The starting design was an antibody Fv directed at the response regulator SirA from Cystobacterineae.

Target sequence: MYEPTRHRVSAFLVDARGKACPAPIIELAKALRTHASVELWADDPAAWADLEAFGQATGHRIEWPADTQPILRAVIDRAERP

Starting design, numbered sequentially along each chain: VH: QVQLQESGPGLVKPSETLSLTCTVSGGISSSPFYFWGWIRQPPGKGLEWIGSINYRGTTTYNPSLKSRVTISVDTSKNQFSLKMNSMTAADTAVYYCAREALKFDPRRMEMIFFGTDYWGQGTLVTVSS VL: QSALTQPPSVSGAPGQRVAISCTGSSADVDGGFIAHWYQQLPRTAPKLLIYGGDLRPSGVPDRFSGSQSGTSASLVITGLQPEDEADYFCQSYDISLEATVFGTGTKVTVL

Predicted structure:
């Protein structure tokens, strides 16, 4: 069960299901250039760990789903420039 | 600092399998943002990406070559390798191993670089009977 | 093979400015085209010259600069020197192919 998404009408969807790493993270990174909030869907088992590493590398905030599922559905908020 | 060195035969007979190994000085790091790749260049021609592998063994391949290419990694030996089946004269090229990196740029607050930041010196592979 | 389009050659006299274009046919409208550039001196391996469209690695002279807009990118060499005579390749990642794609290459000749 996913944690309820905060009411965000402007989150841009990146649907990366069917794509293997690194494509989901690259597609996410590209979307974050022009969107402050992005929802990522991915089904590569490696995507959970890759997104965690992405958050640590970038400082972007990740809203994780409430539980583990075959499809990762996460919301990523772009960190502000320091 | 990372250094990459290709090893393997310089001559392969038509229809046989090419096998190359790349040794990574400094080691294959536990980062999903580094991919260890193979790129080739026929004499006098351009660069063609063959495929890449990360430390977990996740591979990506050039779709035009995928049916005959296998890339593998051995992190304990700091090596990754290329096997390419069914070699023909058209496969004669300099083969490079390389590191691809997805890099964070803090000035832009972006993860924007998936390019090749380290190259091996290259090894010529000739396919001839 | 899918490739990014570059002119086959450009030339200039020492001290002049040359520019090399790189055009992708599959540019992502959202997030844009991101190109990297490599210099390949004769009989050597390519070397990273520009990454992320306009960033220089340590040790690359500031006479090399990059820019990009929409579906294309440009590498500019100002103050052209004889040692700049080389092949130059752009490279991008194609999300739909899940593949690294190189440009066709440009030979720079110093007159």
């Amino acid at each position: 069960m996913y944690e309820p998404t905060r009411h965000r009408v402007s989150a841009f969807l990146v649907d990366a299901r069917g794509k293997a790493c690194p494509a989901p993270i690259i597609e996410l990174a590209k979307a974050l250039r022009t969107h402050a909030s992005v929802e990522l869907w991915a089904d590569d088992p490696a995507a959970w760990a890759d997104l965690e590493a992405f958050g640590q590398a970038t400082g972007h905030r990740i809203e994780w789903p409430a539980d583990t599922q075959p499809i990762l559905r996460a919301v990523i908020d772009r960190a502000e420039r320091p | 600092q990372v250094q990459l060195q290709e090893s393997g035969p310089g001559l392969v007979k038509p229809s046989e399998t090419l096998s190359l190994t790349c040794t990574v000085s400094g080691g294959i790091s536990s980062s999903p943002f580094y991919f260890w790749g193979w790129i080739r260049q026929p004499p006098g021609k351009g660069l063609e990406w063959i495929g890449s592998i990360n430390y977990r063994g996740t591979t990506t391949y050039n779709p035009s070559l995928k049916s005959r290419v296998t890339i593998s990694v051995d992190t304990s030996k700091n090596q990754f390798s290329l096997k390419m089946n069914s070699m023909t004269a058209a496969d004669t090229a300099v083969y490079y191993c390389a590191r691809e990196a997805l890099k964070f740029d803090p000035r832009r607050m972006e993860m924007i670089f998936f390019g090749t930041d380290y190259w091996g010196q290259g090894t010529l592979v000739t396919v001839s009977s | 093979q899918s490739a990014l389009t570059q002119p086959p050659s450009v030339s200039g006299a020492p001290g002049q400015r040359v520019a090399i274009s790189c055009t992708g046919s599959s540019a992502d409208v959202d997030g844009g085209f991101i190109a990297h550039w490599y210099q390949q001196l004769p009989r050597t391996a390519p070397k990273l010259l520009i990454y992320g469209g306009d960033l220089r690695p340590s040790g690359v002279p500031d006479r090399f600069s990059g820019s990009q807009s929409g579906t294309s990118a440009s590498l500019v060499i100002t103050g052209l020197q004889p040692e700049d005579e080389a092949d130059y390749f752009c490279q991008s990642y194609d999300i739909s192919l899940e593949a690294t794609v190189f440009g066709t290459g440009t030979k720079v000749t110093v007159l």

The Fv sat against a largely helical surface. Heavy F35 and F114 and light Y93 and I95 covered the patch around target P22 and I26, while heavy F33, F104 and M111 covered target A53, F54, A57 and T58. Salt bridges joined heavy R56 to target D50 and heavy E110 to target R33.

All structures and outcomes came from computation, and none was measured experimentally. Each step was compared with the parent sequence, the best design so far, and only replacements that improved on it were carried forward.

## Step 1: light CDR1

Light D28→S/G32→R/I34→L was predicted to be harmful. Light R32 lay against target K30 but brought positive charge near target R33, and light L34 lost the isoleucine's contacts with both. Repulsion and lost packing may each have contributed.

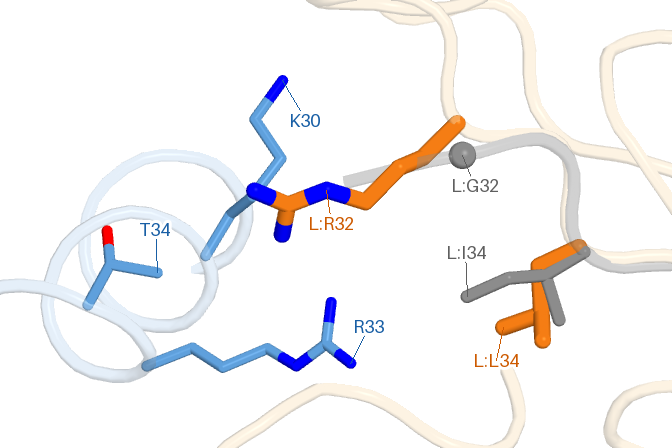
Light G32→R/I34→L near target K30, R33 and T34, with the old binder overlaid on the new pose (old side chains gray, new orange, target blue). In every panel, a dashed line is a polar contact in that particular model; the discussion ignores those that don't recur across predictions.

## Step 2: heavy CDR1 and light CDR3

Heavy F33→Y with light Y93→W/E98→I underperformed badly in silico. In the parent, heavy F33 met target A53 and F54, light Y93 met target A23 and I26, and light E98 hydrogen-bonded to the target A20 backbone. The variant could not be placed reliably, leaving the cause unresolved.

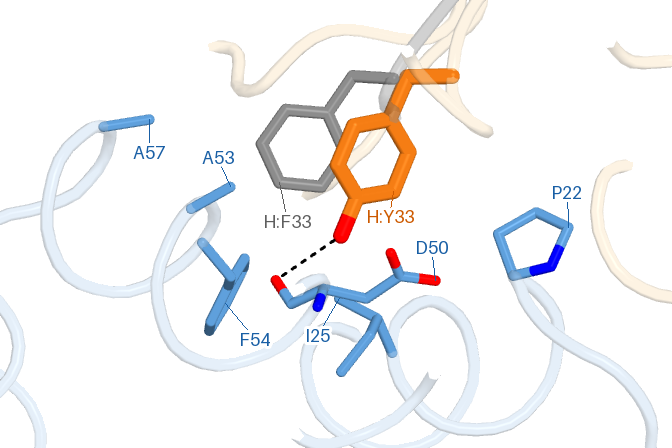
Heavy F33→Y beside target D50, A53 and F54.

## Step 3: heavy 34

Heavy Y34→L was predicted to be harmless, though no better than the parent. Neither side chain touched the target consistently, which may explain the tolerance.

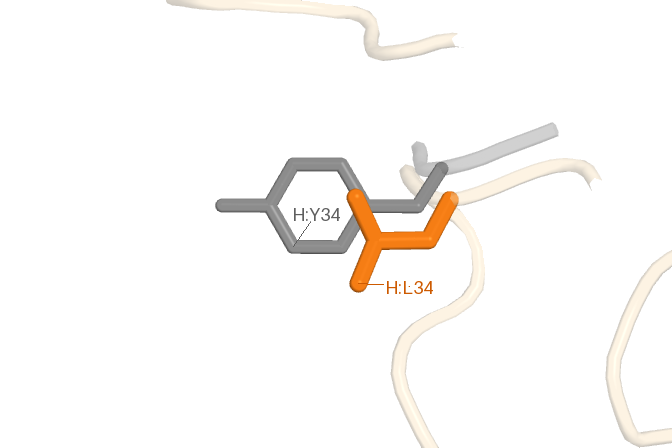
Heavy Y34→L, with no target residue close enough to draw.

## Step 4: light 93

Light Y93→L gave a far poorer predicted binder. Leucine lost the tyrosine's contacts with target A23 and I26, and the Fv shifted. Hydrophobicity alone appeared insufficient here without the ring's reach and shape.

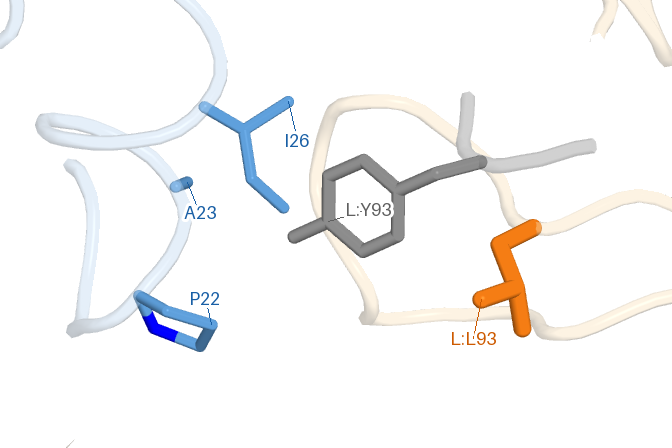
Light Y93→L beside target P22, A23 and I26.

## Step 5: glycine and tryptophans

With heavy M109→G and light F33→W/E98→W, the modelled interface deteriorated sharply. Glycine removed a side chain that had rested on target A79, R81 and P82. Light E98 had contacted target K19 and A20, whereas light F33 had no stable partner. No dependable structure emerged to separate the effects.

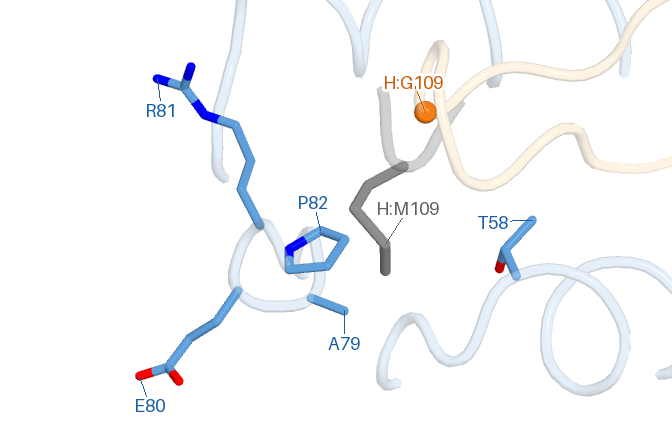
Heavy M109→G near target A79, R81 and P82.

## Step 6: heavy 111

Heavy M111→V performed like the parent in silico. The shorter, branched valine contacted target I26 instead of F54 and T58, so one hydrophobic contact may have compensated for the others.

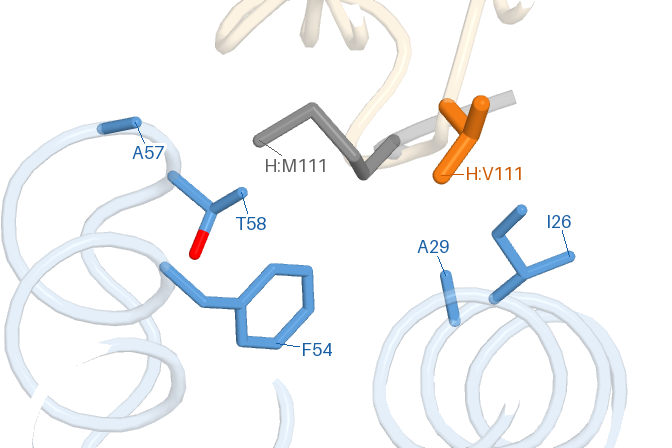
Heavy M111→V among target I26, F54 and T58.

## Step 7: hydrophobic contacts

Heavy F35→A/M111→L with light I34→E was predicted to be very harmful. Alanine removed the ring that had covered target P22, and glutamate put a charge where isoleucine had lain against target K30 and R33. Either could have mattered, but the new binding geometry was uncertain.

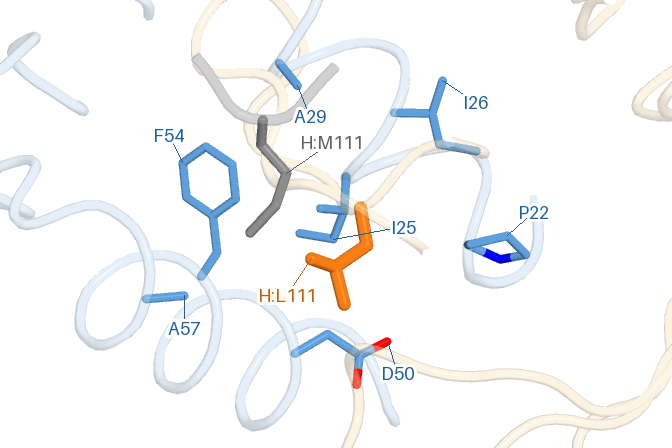
Heavy M111→L overlaid on the earlier pose, near target I26, A29 and F54.

## Step 8: light 31

Light G31→K left predicted binding about unchanged. Lysine formed a salt bridge with target E27, while the glycine's backbone hydrogen bond to target R33 disappeared, suggesting an even exchange.

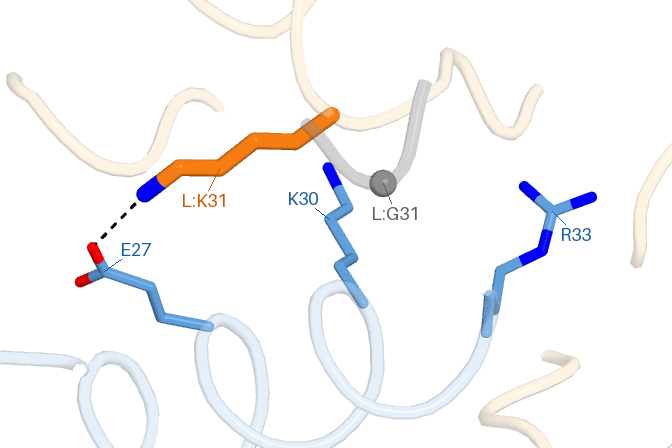
Light G31→K beside target E27, K30 and R33.

## Step 9: tyrosines and valine

Heavy T60→Y/M109→Y with light D30→V strongly underperformed in silico. Heavy Y60 reached target C21, and heavy Y109 hydrogen-bonded to the target A79 backbone in place of the earlier bond to target H60. Light V30 lost the contact with target F12. These mixed changes did not explain so large a decline.

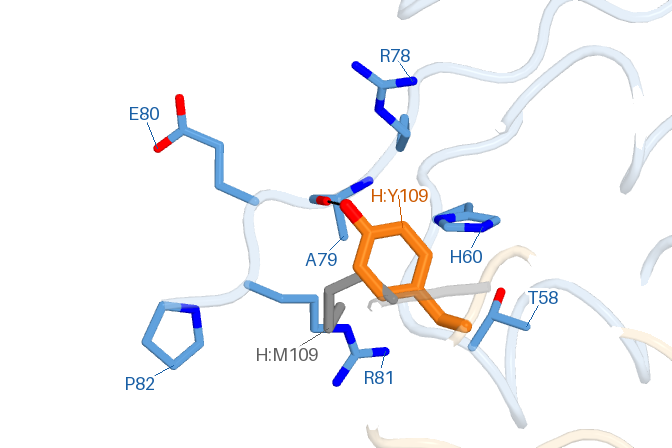
Heavy M109→Y near target H60, R78, A79 and R81.

## Step 10: heavy 111 again

Heavy M111→L alone was predicted to be harmless. Packing moved from target F54 and T58 to A29 and K30, and heavy E110 lost its salt bridge. This tolerance suggested that the decline in step 7 involved the accompanying replacements.

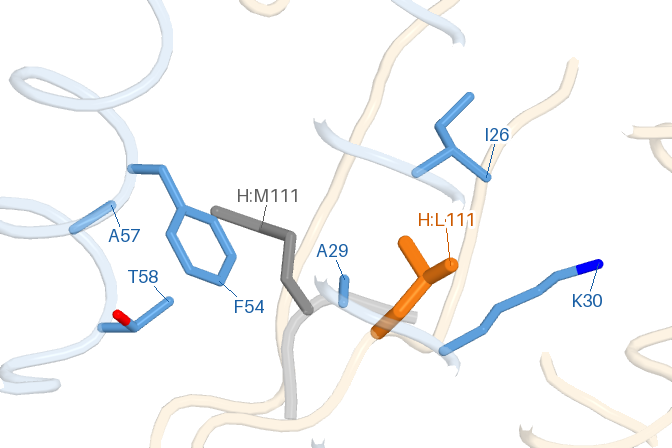
Heavy M111→L among target A29, K30, F54 and T58.

## Step 11: leucines and asparagine

Heavy F33→L/F114→L with light D28→N produced a much poorer predicted binder. The rings had covered target A53/F54 and P22/I26 respectively, whereas light D28 only grazed target K30. Lost aromatic packing was a plausible cause, although no reliable complex was obtained.

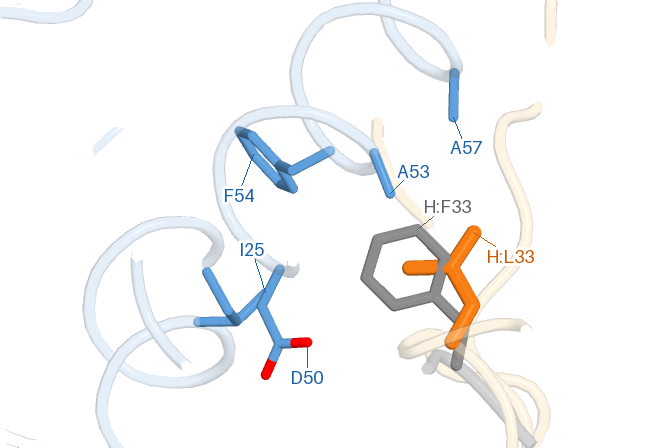
Heavy F33→L beside target A53, F54 and A57.

## Step 12: heavy CDR3 and light CDR1

After heavy F114→Y and light D30→E/G32→K, the modelled interface deteriorated. Heavy Y114 lost the contacts with target P22 and I26, perhaps because its hydroxyl suited that nonpolar patch poorly. However, light E30 also left target F12, light K32 settled against the like-charged target K30, and the Fv shifted.

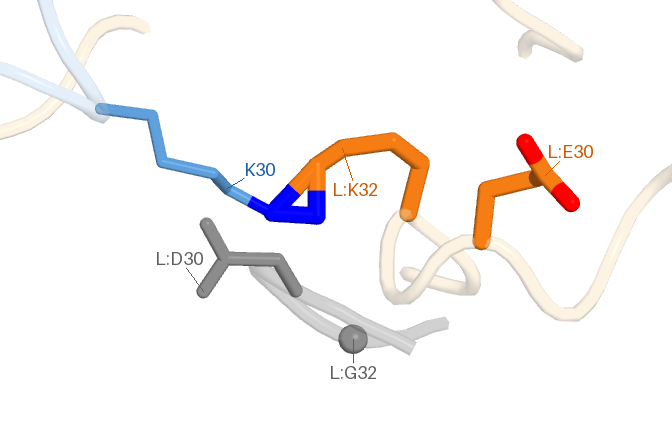
Light D30→E/G32→K near target K30, with the old binder overlaid on the new pose.

## Step 13: light CDR1 and CDR3

Light G31→V/Y93→K/E98→G was predicted to be severely harmful. Lysine put a charge where a ring had met nonpolar target A23 and I26, and the other replaced residues had hydrogen-bonded to target R33 and A20. The variant's own contacts could not be established.

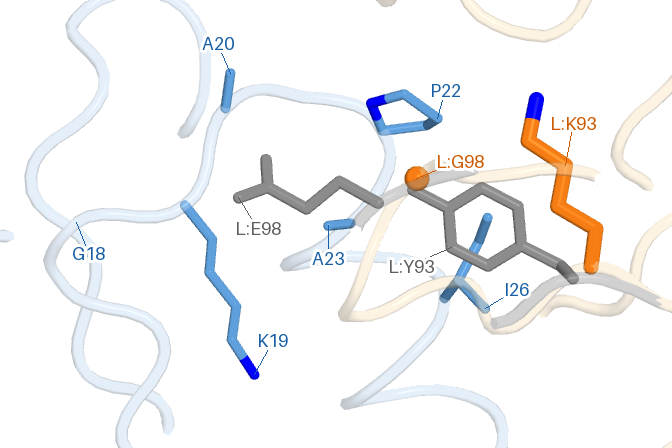
Light Y93→K/E98→G overlaid on the earlier pose, near target K19, A20, A23 and I26.

## Step 14: heavy 32

Heavy P32→S roughly matched the parent in silico. Proline had only brushed the target, whereas serine hydrogen-bonded to target D50 and touched C21 and P22. The Fv shifted and lost contacts elsewhere, possibly cancelling the gain.

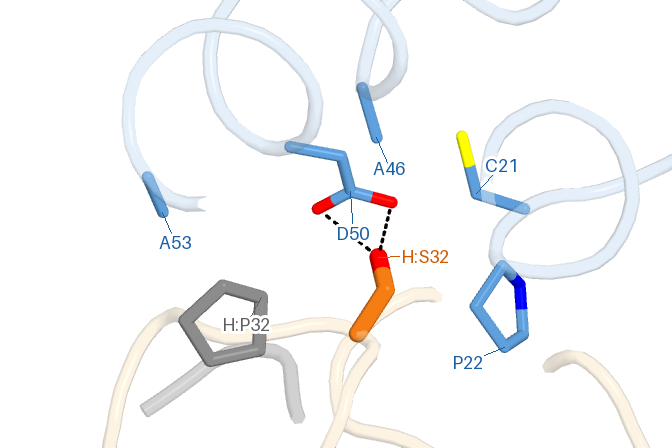
Heavy P32→S beside target C21, P22 and D50.

## Step 15: rings and charges

Heavy F104→L/R107→F with light F33→E was predicted to be harmless overall. Heavy L104 preserved packing against target A57 and T58, while heavy F107 lost the backbone hydrogen bond to target R81. Light E33 took over the salt bridge to target R33 from heavy E110, which may have kept the balance.

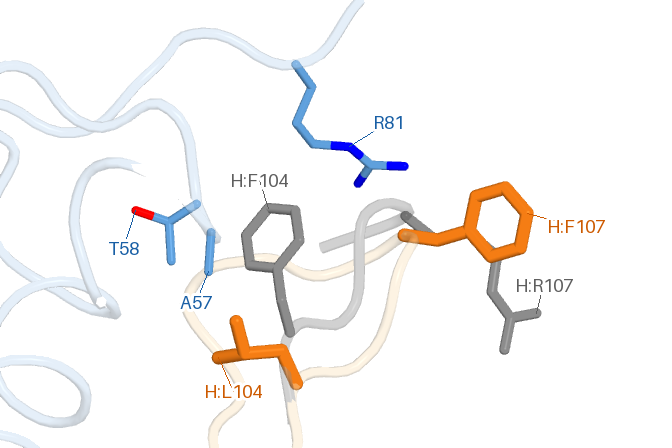
Heavy F104→L/R107→F near target A57, T58 and R81.

## Step 16: histidine and asparagines

Heavy R56→H/F104→N with light I95→N underperformed in silico. Histidine lost the salt bridge to target D50, and heavy N104 exchanged packing for a hydrogen bond to the target A57 backbone. Light N95 retained target K30 but lost K19, I26 and E27. The new bond apparently could not offset these combined losses.

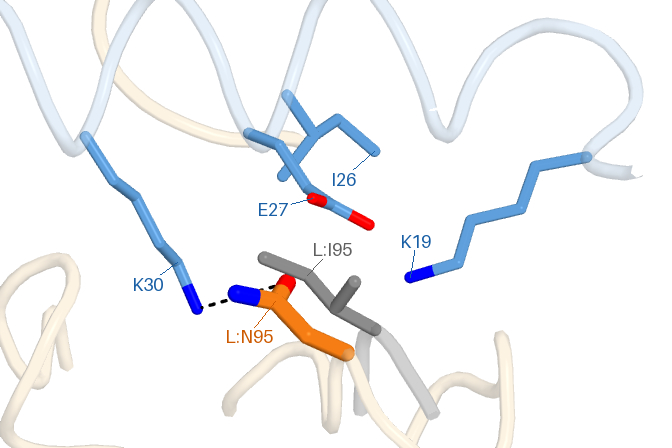
Light I95→N beside target K19, I26, E27 and K30.

## Step 17: heavy 115

Heavy G115→N was predicted to be helpful and entered the parent sequence. Neither residue contacted the target steadily, but heavy M111 and F113 gained packing against target A29 while some contacts elsewhere disappeared. Replacing a flexible glycine may have acted indirectly on the shape of heavy CDR3.

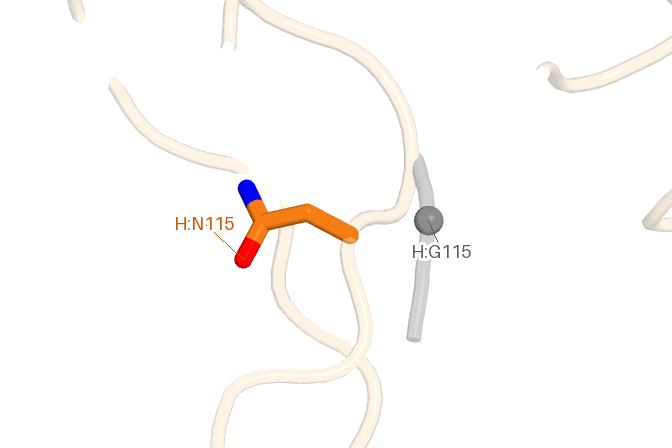
Heavy G115→N, with no target residue close enough to draw.

## Step 18: heavy CDR1 and CDR3

With heavy Y34→L/F113→Y/F114→P, the modelled interface improved over the new parent, and all three were retained. Heavy Y113 kept target I26 and K30 but lost A29, heavy P114 kept target I26, and heavy L34 made no stable contact. Backbone hydrogen bonds formed from heavy M109 to target H60 and from light F33 to target R33. Proline may have stiffened the loop, although no replacement's contribution was isolated.

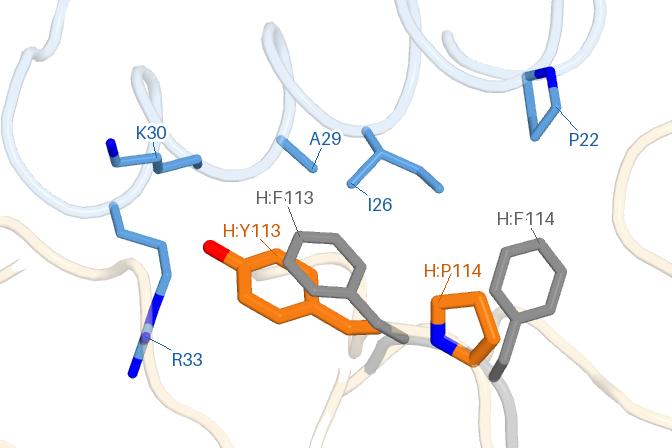
Heavy F113→Y/F114→P near target P22, I26, A29 and K30.

## What the predictions favored

The best design carried heavy Y34→L/F113→Y/F114→P/G115→N and was a far better predicted binder than the start.

Final sequence: VH: QVQLQESGPGLVKPSETLSLTCTVSGGISSSPFLFWGWIRQPPGKGLEWIGSINYRGTTTYNPSLKSRVTISVDTSKNQFSLKMNSMTAADTAVYYCAREALKFDPRRMEMIYPNTDYWGQGTLVTVSS VL: QSALTQPPSVSGAPGQRVAISCTGSSADVDGGFIAHWYQQLPRTAPKLLIYGGDLRPSGVPDRFSGSQSGTSASLVITGLQPEDEADYFCQSYDISLEATVFGTGTKVTVL

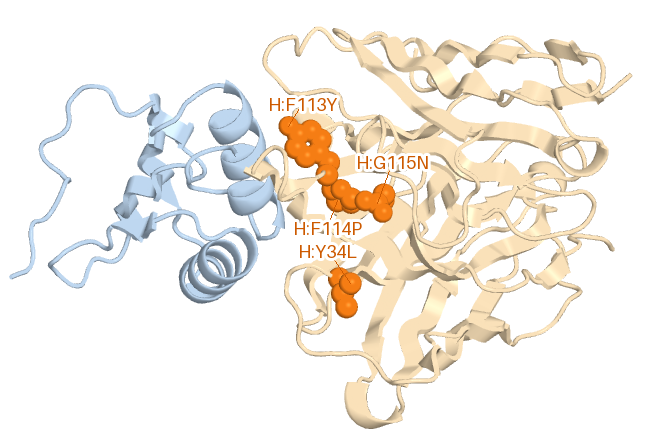
The final complex, with the target pale blue, the binder pale orange and side chains differing from the start as orange spheres.

The predictions favored hydrophobic cover over two helical patches. Around target P22 and I26, this came from rings at light 93 and heavy 35 and 113, together with light I95 and heavy L102 and P114. Along target A53 to T58, it came mainly from heavy F33, F104 and M111. Smaller nonpolar residues were tolerated at heavy 111 and, in combination, at heavy 104.

Complementary charges bordered these patches: heavy R56 paired with target D50, heavy E110 with target R33 and R81, and light D28 with target K30. Asparagine was preferred to glycine at heavy 115 despite lacking a steady contact, whereas new polar contacts at light 31 or heavy 32 brought no net gain.

The clearest replacement to avoid was leucine for light Y93. With less certainty, because they came in combinations, the predictions also disfavored shrinking heavy F33 or F35, replacing heavy M109, light I34 or light E98, making heavy 104 or light 95 polar, breaking the salt bridge to target D50, and placing positive charge at light 32 near target K30 and R33.